# Design review: an antibody Fv against 7,8-dihydroneopterin aldolase

The target is 7,8-dihydroneopterin aldolase, a folate biosynthesis enzyme, from Flavobacteriales; the sequence may cover just one domain.

Target sequence: MGIIRVSGITVYAYHGCLEEESLIGSEYRVDVSLHCDFSSAAASDKLDETIDYVRVHEIVREQMAVRSKLLEHVGRRIIEATKAEFNMLKQVTVQVAKINPPINGMAREVSIEITG

Starting Fv: VH: EVQLQESGPSLVKPSQTLSLTCSVTGDSLTRGLWSWIRKFPGNKLEYMGYIADEDDTFYHPSLKSRISITRDTSKNQYYLQLNSVTTEDTATYYCASFPIMVWGAGTTVTVSS VL: DIVLTQSPATLSVTPGDSVSLSCRASQSISDDLHWYQQKSHESPRLLIKYASTLASGIPSRFSGSGSGTDFTLSINSVETEDFGMYFCQQHRSQLLTFGGGTKLEIK

A model of the two together, with the target as the first chain:
């Protein structure tokens, strides 16, 4: 049992409840942790025996392109899409961070972390 | 493998409502994003909008007052409804997945009296 | 709206030639750019996703490059089956837009 991490995925997106957020957008960072058994791929050095993390990166970008009012909602979509495509996954953890959120500069980021 | 097939009328009169159906096989509508796109005479493509999980929708701003995209997950179908059509709505209509677009075959709709 | 400008509008070539098709975005879209092929009487087919990643089942003579505002689709040694329309599409914004297309035709 192991963890594959796809970290530091940067995406420009339009999440949030405010109309301004849907027009202007913000920079986001997404981190994904995938819990699975890849001992076979580690022994064999075969790509088809592990998770294609290029595809995981694509899934994140695809889901982040769809505006959500809540970061928790897009985080759940990423989890569901990833698990639907890679059925060997035991658990997926996603962190979604909005960089420089429009809260008068009081925080460098606001983030959520969801596990499913 | 995902397959999409459009169905509906090929001729619609001005001021009427255009209604199209997309039948999806090889995937479930309860996940992913499902789009309508149209191609005008002259090869211009216009993204019309999508329906997502929990029936969240997005519509092209110029169509927002007259478009509706809905789904019936029990039939694995989703629908386009475009009200008050004019001859400028004559186009080939495609359903497609999003953002990795697998396109339906397309259906040509002519709006004329 | 993010405008995608494709050039040339028409490109006439002989099979075996190598060609490049241009797509320019009105603002930076990073690599959120896809290329599609549409032959006569067929639906569009995905060729390249995310500017440079070859889609499954697409011959290796196709390739894509670029980031930001300037993108290129390249076909190394055009085959007779490659003639048709080519469209770029961005998904940086919720309002997806397409380029006007490039027609690749036999000389």
């Amino acid at each position: 049992m192991g963890i594959i991490r796809v970290s530091g995925i940067t995406v420009y997106a339009y999440h949030g409840c405010l109309e301004e957020e849907s027009l202007i957008g913000s920079e986001y960072r997404v981190d994904v942790s995938l819990h699975c058994d890849f001992s076979s791929a580690a022994a064999s050095d075969k790509l088809d025996e592990t998770i294609d993390y290029v595809r995981v990166h694509e899934i994140v970008r695809e889901q982040m392109a769809v505006r959500s009012k809540l970061l928790e909602h897009v985080g759940r979509r990423i989890i569901e899409a990833t698990k639907a495509e890679f059925n060997m996954l035991k658990q997926v953890t996603v962190q979604v961070a909005k960089i420089n959120p429009p809260i008068n500069g009081m925080a460098r980021e606001v983030s959520i972390e969801i596990t499913g | 493998e995902v397959q999409l097939q459009e169905s509906g009328p090929s001729l619609v009169k001005p001021s009427q409502t255009l209604s199209l159906t997309c039948s999806v096989t090889g995937d479930s509508l309860t996940r992913g994003l499902w789009s309508w796109i149209r191609k005008f005479p002259g090869n211009k493509l216009e993204y019309m909008g999508y329906i997502a999980d929990e029936d969240d929708t997005f519509y092209h701003p110029s169509l927002k007052s007259r478009i509706s995209i809905t789904r019936d997950t029990s039939k694995n179908q989703y629908y386009l409804q475009l009200n008050s059509v004019t001859t400028e709505d004559t186009a080939t209509y495609y359903c497609a997945s999003f953002p990795i677009m697998v396109w339906g075959a397309g259906t040509t709709v002519t709006v004329s009296s | 709206d993010i405008v995608l400008t494709q050039s040339p509008a028409t490109l006439s070539v002989t099979p075996g030639d190598s060609v490049s098709l241009s797509c320019r975005a009105s603002q930076s879209i990073s690599d959120d750019l896809h290329w599609y092929q549409q032959k006569s009487h067929e639906s569009p087919r995905l060729l390249i996703k995310y500017a440079s990643t070859l889609a499954s089942g697409i011959p290796s003579r196709f390739s894509g490059s670029g980031s930001g505002t300037d993108f290129t689709l390249s076909i190394n040694s055009v085959e007779t089956e490659d003639f048709g329309m080519y469209f770029c599409q961005q998904h940086r914004s919720q309002l997806l837009t397409f380029g006007g297309g490039t027609k690749l035709e036999i000389k």

The site centers on a helix carrying E58, R61 and E62, followed by loop residues V66 and R67, with Y12 on a strand. Target residues have no prefix, while H: and L: mark the binder's heavy and light chains. Numbering runs sequentially along each chain and follows no antibody scheme.

Every structure and binding outcome here is computed, not measured. Each variant is built on and compared with the template, the best design up to that point.

## 1. H:Y50→G + H:D56→Q + L:R92→S

In the starting design, H:Y50 grazes V66 and R67, H:D56 has no regular partner, and L:R92 lies against Y12. The variant is a much poorer predicted binder and is dropped. The model cannot place it reliably. Serine is probably too short to cover the Y12 ring, though removing the heavy-chain tyrosine could matter too.

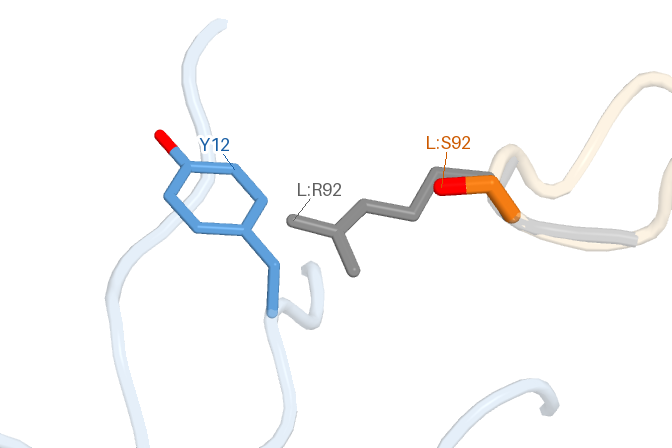
L:R92→S near Y12, overlaid on the template's pose, with the old side chain gray, the new one orange and the target blue. Throughout, dashed lines are the polar contacts of just the one model drawn; the text follows the consensus of the predictions, so the two can differ.

## 2. H:R31→A + L:D32→E + L:Y50→K

H:R31 makes no lasting contact, and L:D32 forms a salt bridge with R61. L:Y50 rests against E58 and R61 and hydrogen-bonds to E62. These replacements are expected to reduce affinity sharply, so the template stays. No dependable pose emerges. One plausible cause is that lysine removes an aromatic surface and brings positive charge toward R61.

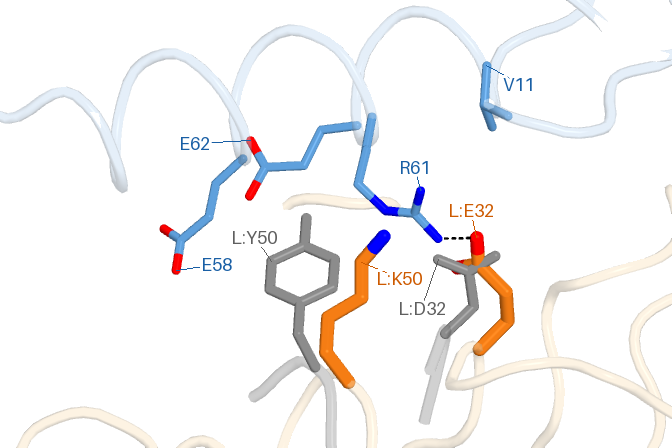
L:Y50→K and L:D32→E with V11, E58, R61 and E62.

## 3. H:R31→N + L:Q94→R

H:R31 is free of the target, whereas L:Q94 leans on R67. By the model, this variant is more likely to bind, and it becomes the template.

L:R94 lies against Y14 and hydrogen-bonds to the backbone of S22. H:N31 brushes R77, and L:Y50 loses its packing with E58. Arginine can both cover an aromatic ring and donate hydrogen bonds, which may outweigh the like charge of nearby R67. The heavy-chain replacement may share the credit.

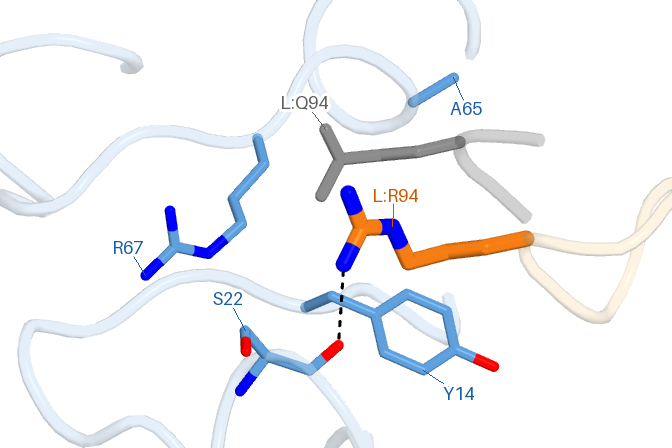
L:Q94→R with Y14, S22, A65 and R67.

## 4. H:F98→V + H:P99→D + L:R94→S

H:F98 now only skims A65, H:P99 sits against E62, and L:R94 engages Y14 and S22. Predicted binding falls steeply, and the variant is set aside. Its placement is uncertain, but serine likely lacks arginine's reach, and aspartate would put a negative charge beside E62.

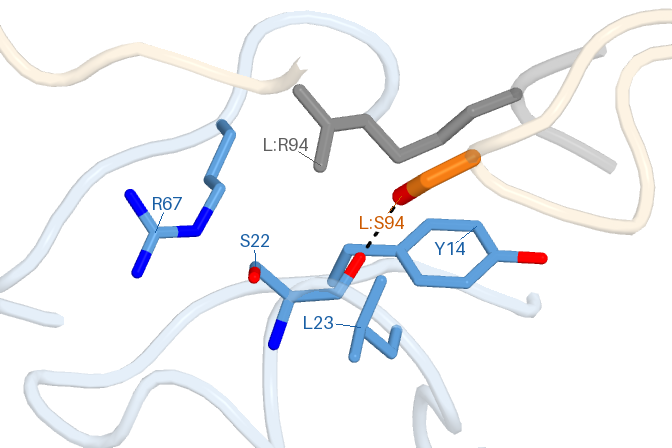
L:R94→S with Y14, S22, L23 and R67.

## 5. H:F98→T + H:I100→K + L:A55→G

H:F98 and H:I100 make glancing contact with A65 and E62, respectively, while L:A55 has no partner. The result is a better predicted binder, and all three replacements carry forward.

H:T98 and L:G55 stay clear of the target, H:K100 touches E62 lightly, and H:P99 gains packing with A65. Lysine may suit the acidic surroundings, although no salt bridge appears. A smaller residue at H:98 might also let the loop settle closer.

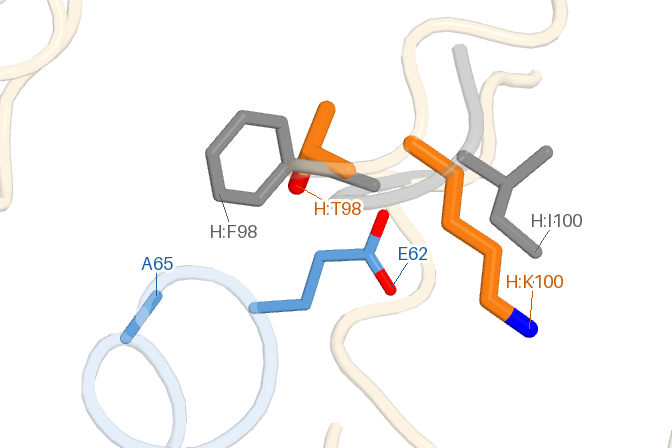
H:I100→K and H:F98→T with E62 and A65.

## 6. H:N31→T + H:P99→L + L:D32→E

In this template neither H:N31 nor L:D32 holds a contact, and H:P99 rests on E62 and A65. Expected affinity is about the same, so the template is kept.

H:L99 retains E62 but not A65, L:E32 grazes Y12, and H:T31 remains free. Elsewhere, H:D53 meets V66. Leucine appears to be an adequate nonpolar substitute for proline.

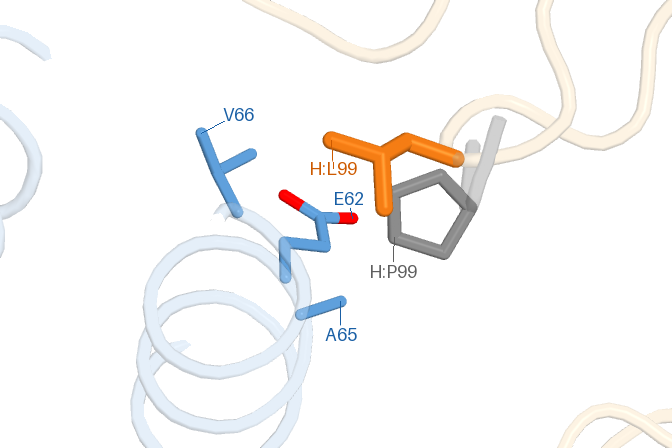
H:P99→L with E62, A65 and V66.

## 7. H:L33→F + H:P99→A + L:Y50→L

H:L33 contacts V66, H:P99 spans E62 and A65, and L:Y50 lies along R61. The model finds this variant far less likely to bind, and it is discarded. It has no trustworthy pose. Phenylalanine may crowd V66, alanine offers less surface, and leucine lacks a flat ring to set against R61; these effects cannot be separated.

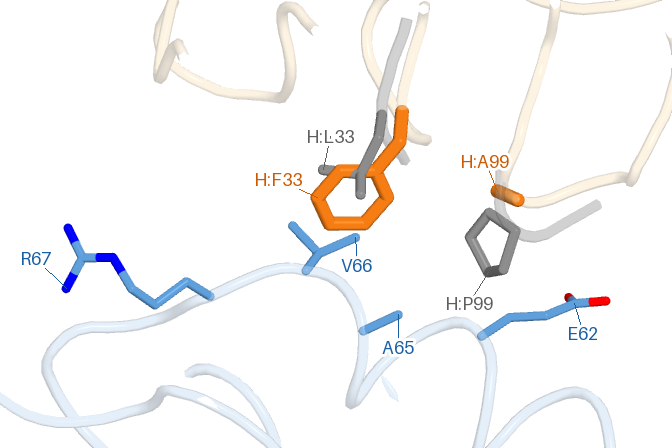
H:L33→F and H:P99→A, overlaid on the template's pose, with E62, A65, V66 and R67.

## 8. H:P99→Y + L:T53→N + L:R94→M

H:P99 covers E62 and A65, and L:T53 skims E58. L:R94 lies on Y14 and bonds to the S22 backbone. A large drop in predicted affinity leaves the template in place.

H:Y99 keeps E62 and hydrogen-bonds to Q63, but loses A65. L:N53 still skims E58. L:M94 lies against Y14 and R67, yet its side chain cannot donate a hydrogen bond to S22. That bond may be worth more than relief from the repulsion with R67, though tyrosine's bulk could also contribute.

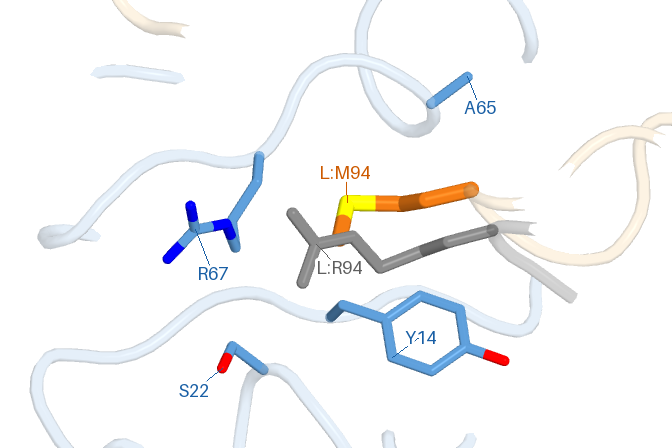
L:R94→M with Y14, S22, A65 and R67.

## 9. H:P99→L + L:S30→G + L:D32→E

Of these residues, only H:P99 consistently meets the target, at E62 and A65. The variant is neither a better nor a poorer predicted binder, and is not adopted.

H:L99 now contacts E62 and V66, L:E32 brushes R61, and L:G30 stays free. Exchanging A65 for V66 seems to be an even trade of nonpolar surface.

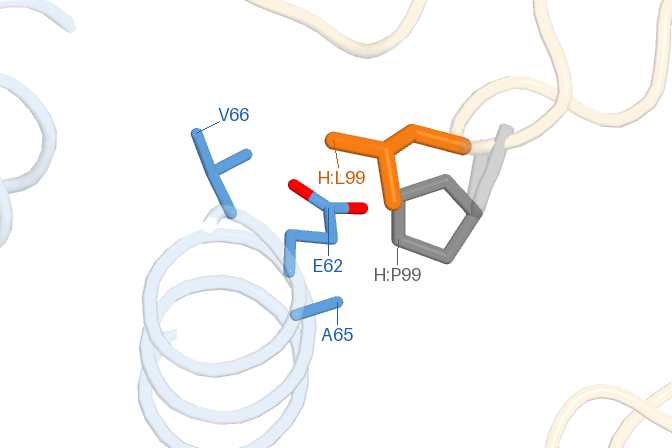
H:P99→L beside E62, A65 and V66.

## 10. H:P99→E + L:D31→S + L:Y50→D

H:P99 rests on E62 and A65. R61 forms a salt bridge with L:D31 and lies against L:Y50. This combination is expected to reduce affinity greatly and is not kept.

L:S31 lets go of R61, and L:D50 takes over the salt bridge. H:E99 keeps proline's partners, while H:L33 adds packing with A65 and L:R94 with S22. The added contacts apparently cannot offset the loss of the tyrosine ring or the new acids near the helix's glutamates.

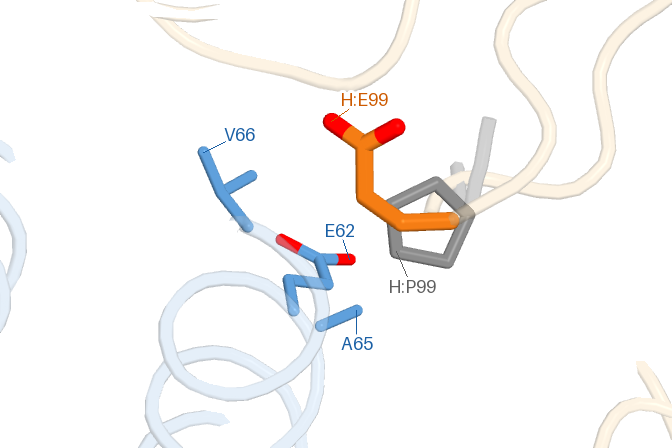
H:P99→E with E62, A65 and V66.

## 11. H:L33→Y + L:S93→M

H:L33 sits against V66, and L:S93 is in marginal contact with Y14. The pair gives a much poorer predicted binder, so the template stands. The model settles on no clear pose. As in variant 7, an aromatic ring may fit badly at H:33, but the larger methionine could also disturb the loop beside Y14.

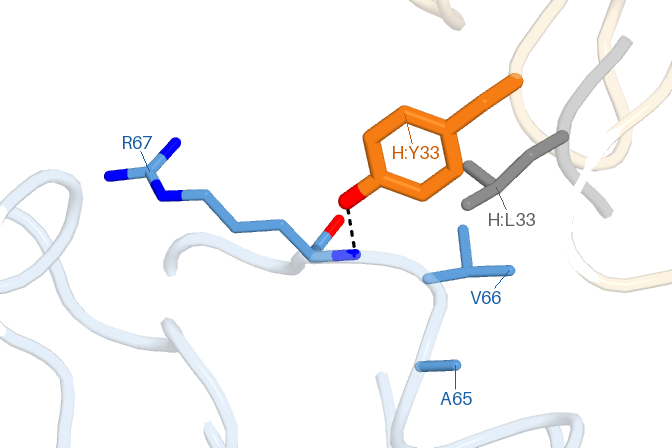
H:L33→Y with A65, V66 and R67.

## 12. H:D56→R + H:P99→A + L:R94→M

By now H:D56 forms a salt bridge with R67. H:P99 meets E62 and A65, and L:R94 holds Y14 and S22. Binding is far less likely by the model, and nothing carries forward. Without a reliable pose the reasons are tentative: arginine at H:56 would repel R67, methionine would forfeit the S22 hydrogen bond, and alanine would cover less of the helix.

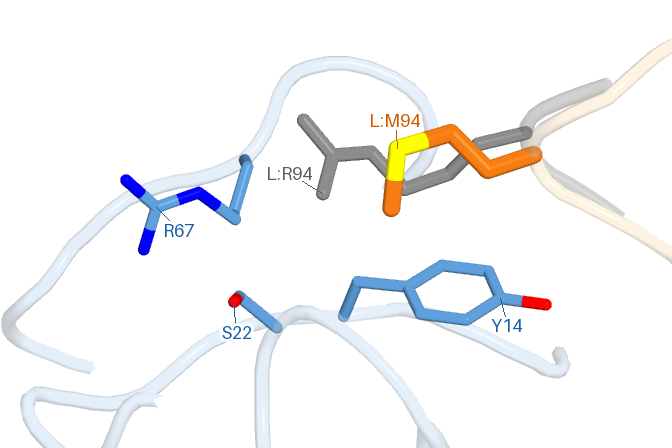
L:R94→M, overlaid on the template's pose, with Y14, S22 and R67.

## 13. H:F58→A + L:H91→S + L:L95→I

None of these three residues is in regular contact with the target. Together the replacements are expected to enhance affinity, and the variant becomes the template.

The new side chains also stay off the target, so contacts do not explain the gain. An indirect effect on the neighboring loops is possible.

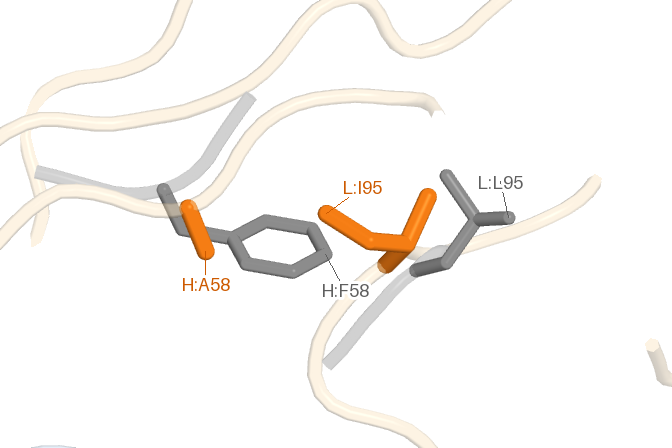
H:F58→A and L:L95→I, with no target residue close enough to draw.

## 14. H:L33→I + L:K49→Y + L:R94→L

H:L33 contacts V66, and the framework residue L:K49 lies against E58 and forms a salt bridge with it. L:R94 rests on Y14 and S22 and keeps its backbone hydrogen bond. The variant is a far poorer predicted binder and is dropped.

No convincing pose is found. Tyrosine cannot maintain the salt bridge, nor leucine the hydrogen bond, and either loss could account for the result. Isoleucine's different branching may add to it.

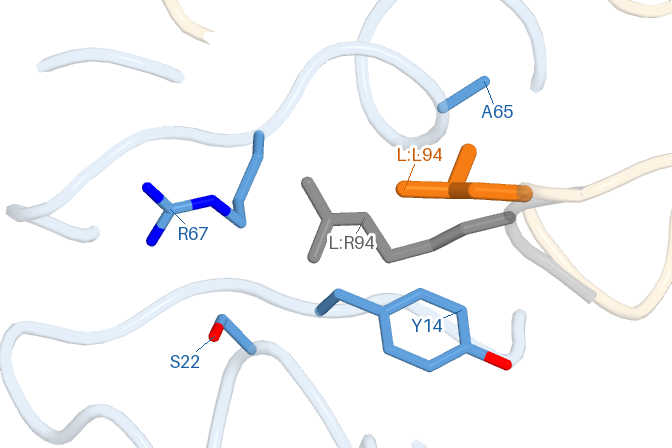
L:R94→L, overlaid on the template's pose, with Y14, S22, A65 and R67.

## 15. H:P99→L + L:S30→G + L:S93→G

H:P99 lies on E62 and A65, L:S30 is free, and L:S93 grazes Y14. Predicted affinity is essentially unchanged, and the template remains.

H:L99 keeps both partners, L:G30 stays free, and L:G93 still grazes Y14. L:R94 gains a backbone hydrogen bond to Y14, while L:K49 loses its packing with E58. These shifts may cancel out.

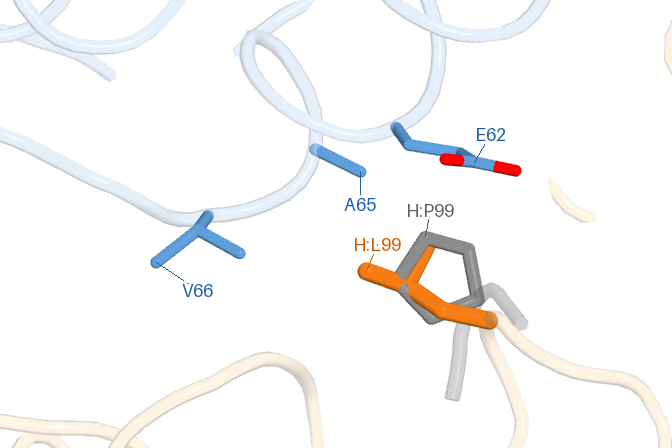
H:P99→L alongside E62, A65 and V66.

## 16. H:D53→N + H:M101→F + L:S30→G

H:D53, H:M101 and L:S30 all lack a persistent target contact. The model rates this variant more likely to bind, and its replacements are kept.

H:N53 settles against V66, while H:F101 and L:G30 stay off the target. H:L33 releases V66, and H:P99 releases E62. A neutral amide is probably easier to place beside valine than a charged carboxylate, but this replacement is never tested alone.

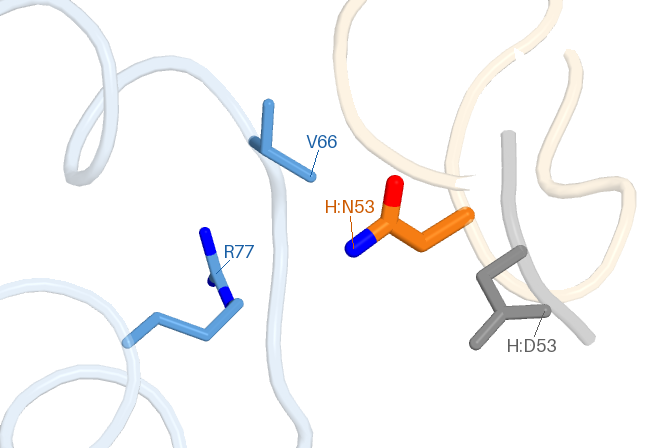
H:D53→N with V66 and R77.

## The resulting design

Variant 16 is the best overall, combining the replacements from variants 3, 5, 13 and 16. It is a far better predicted binder than the starting Fv, although its modelled interface is only moderately confident.

Final Fv: VH: EVQLQESGPSLVKPSQTLSLTCSVTGDSLTNGLWSWIRKFPGNKLEYMGYIANEDDTAYHPSLKSRISITRDTSKNQYYLQLNSVTTEDTATYYCASTPKFVWGAGTTVTVSS VL: DIVLTQSPATLSVTPGDSVSLSCRASQSIGDDLHWYQQKSHESPRLLIKYASTLGSGIPSRFSGSGSGTDFTLSINSVETEDFGMYFCQQSRSRILTFGGGTKLEIK

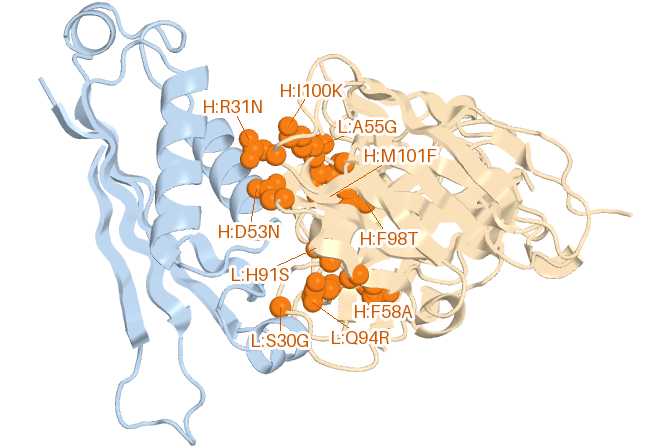
The whole final complex, with the target pale blue, the binder pale orange and side chains that differ from the start as orange spheres.

## What the predictions favor

At the aromatic patch, the predictions favor long, basic side chains on CDR-L3. L:R92 lies on Y12, makes a backbone hydrogen bond to Y14 and forms a salt bridge with E27. L:R94 covers Y14 and S22 and bonds to the S22 backbone, despite nearby R67.

Along the helix, they favor complementary charges and an aromatic ring: L:K49 pairs with E58, L:D31 pairs with R61, and L:Y50 lies against R61. H:K100 rests on E62, and beyond the helix H:D56 pairs with R67. A65 and V66 suit uncharged partners of modest size, here H:P99 and H:N53. Leucine at H:99 is tolerated without a predicted gain.

The changes to avoid are acids, alanine or tyrosine at H:99, serine or nonpolar residues at L:94, and loss of L:Y50 or the charge pairs. H:L33 is also best left alone, since every variant replacing it is a much poorer predicted binder, even though it no longer packs against V66 in the final model. Every variant combines several replacements, so these are recurring patterns or chemical inferences, not isolated effects.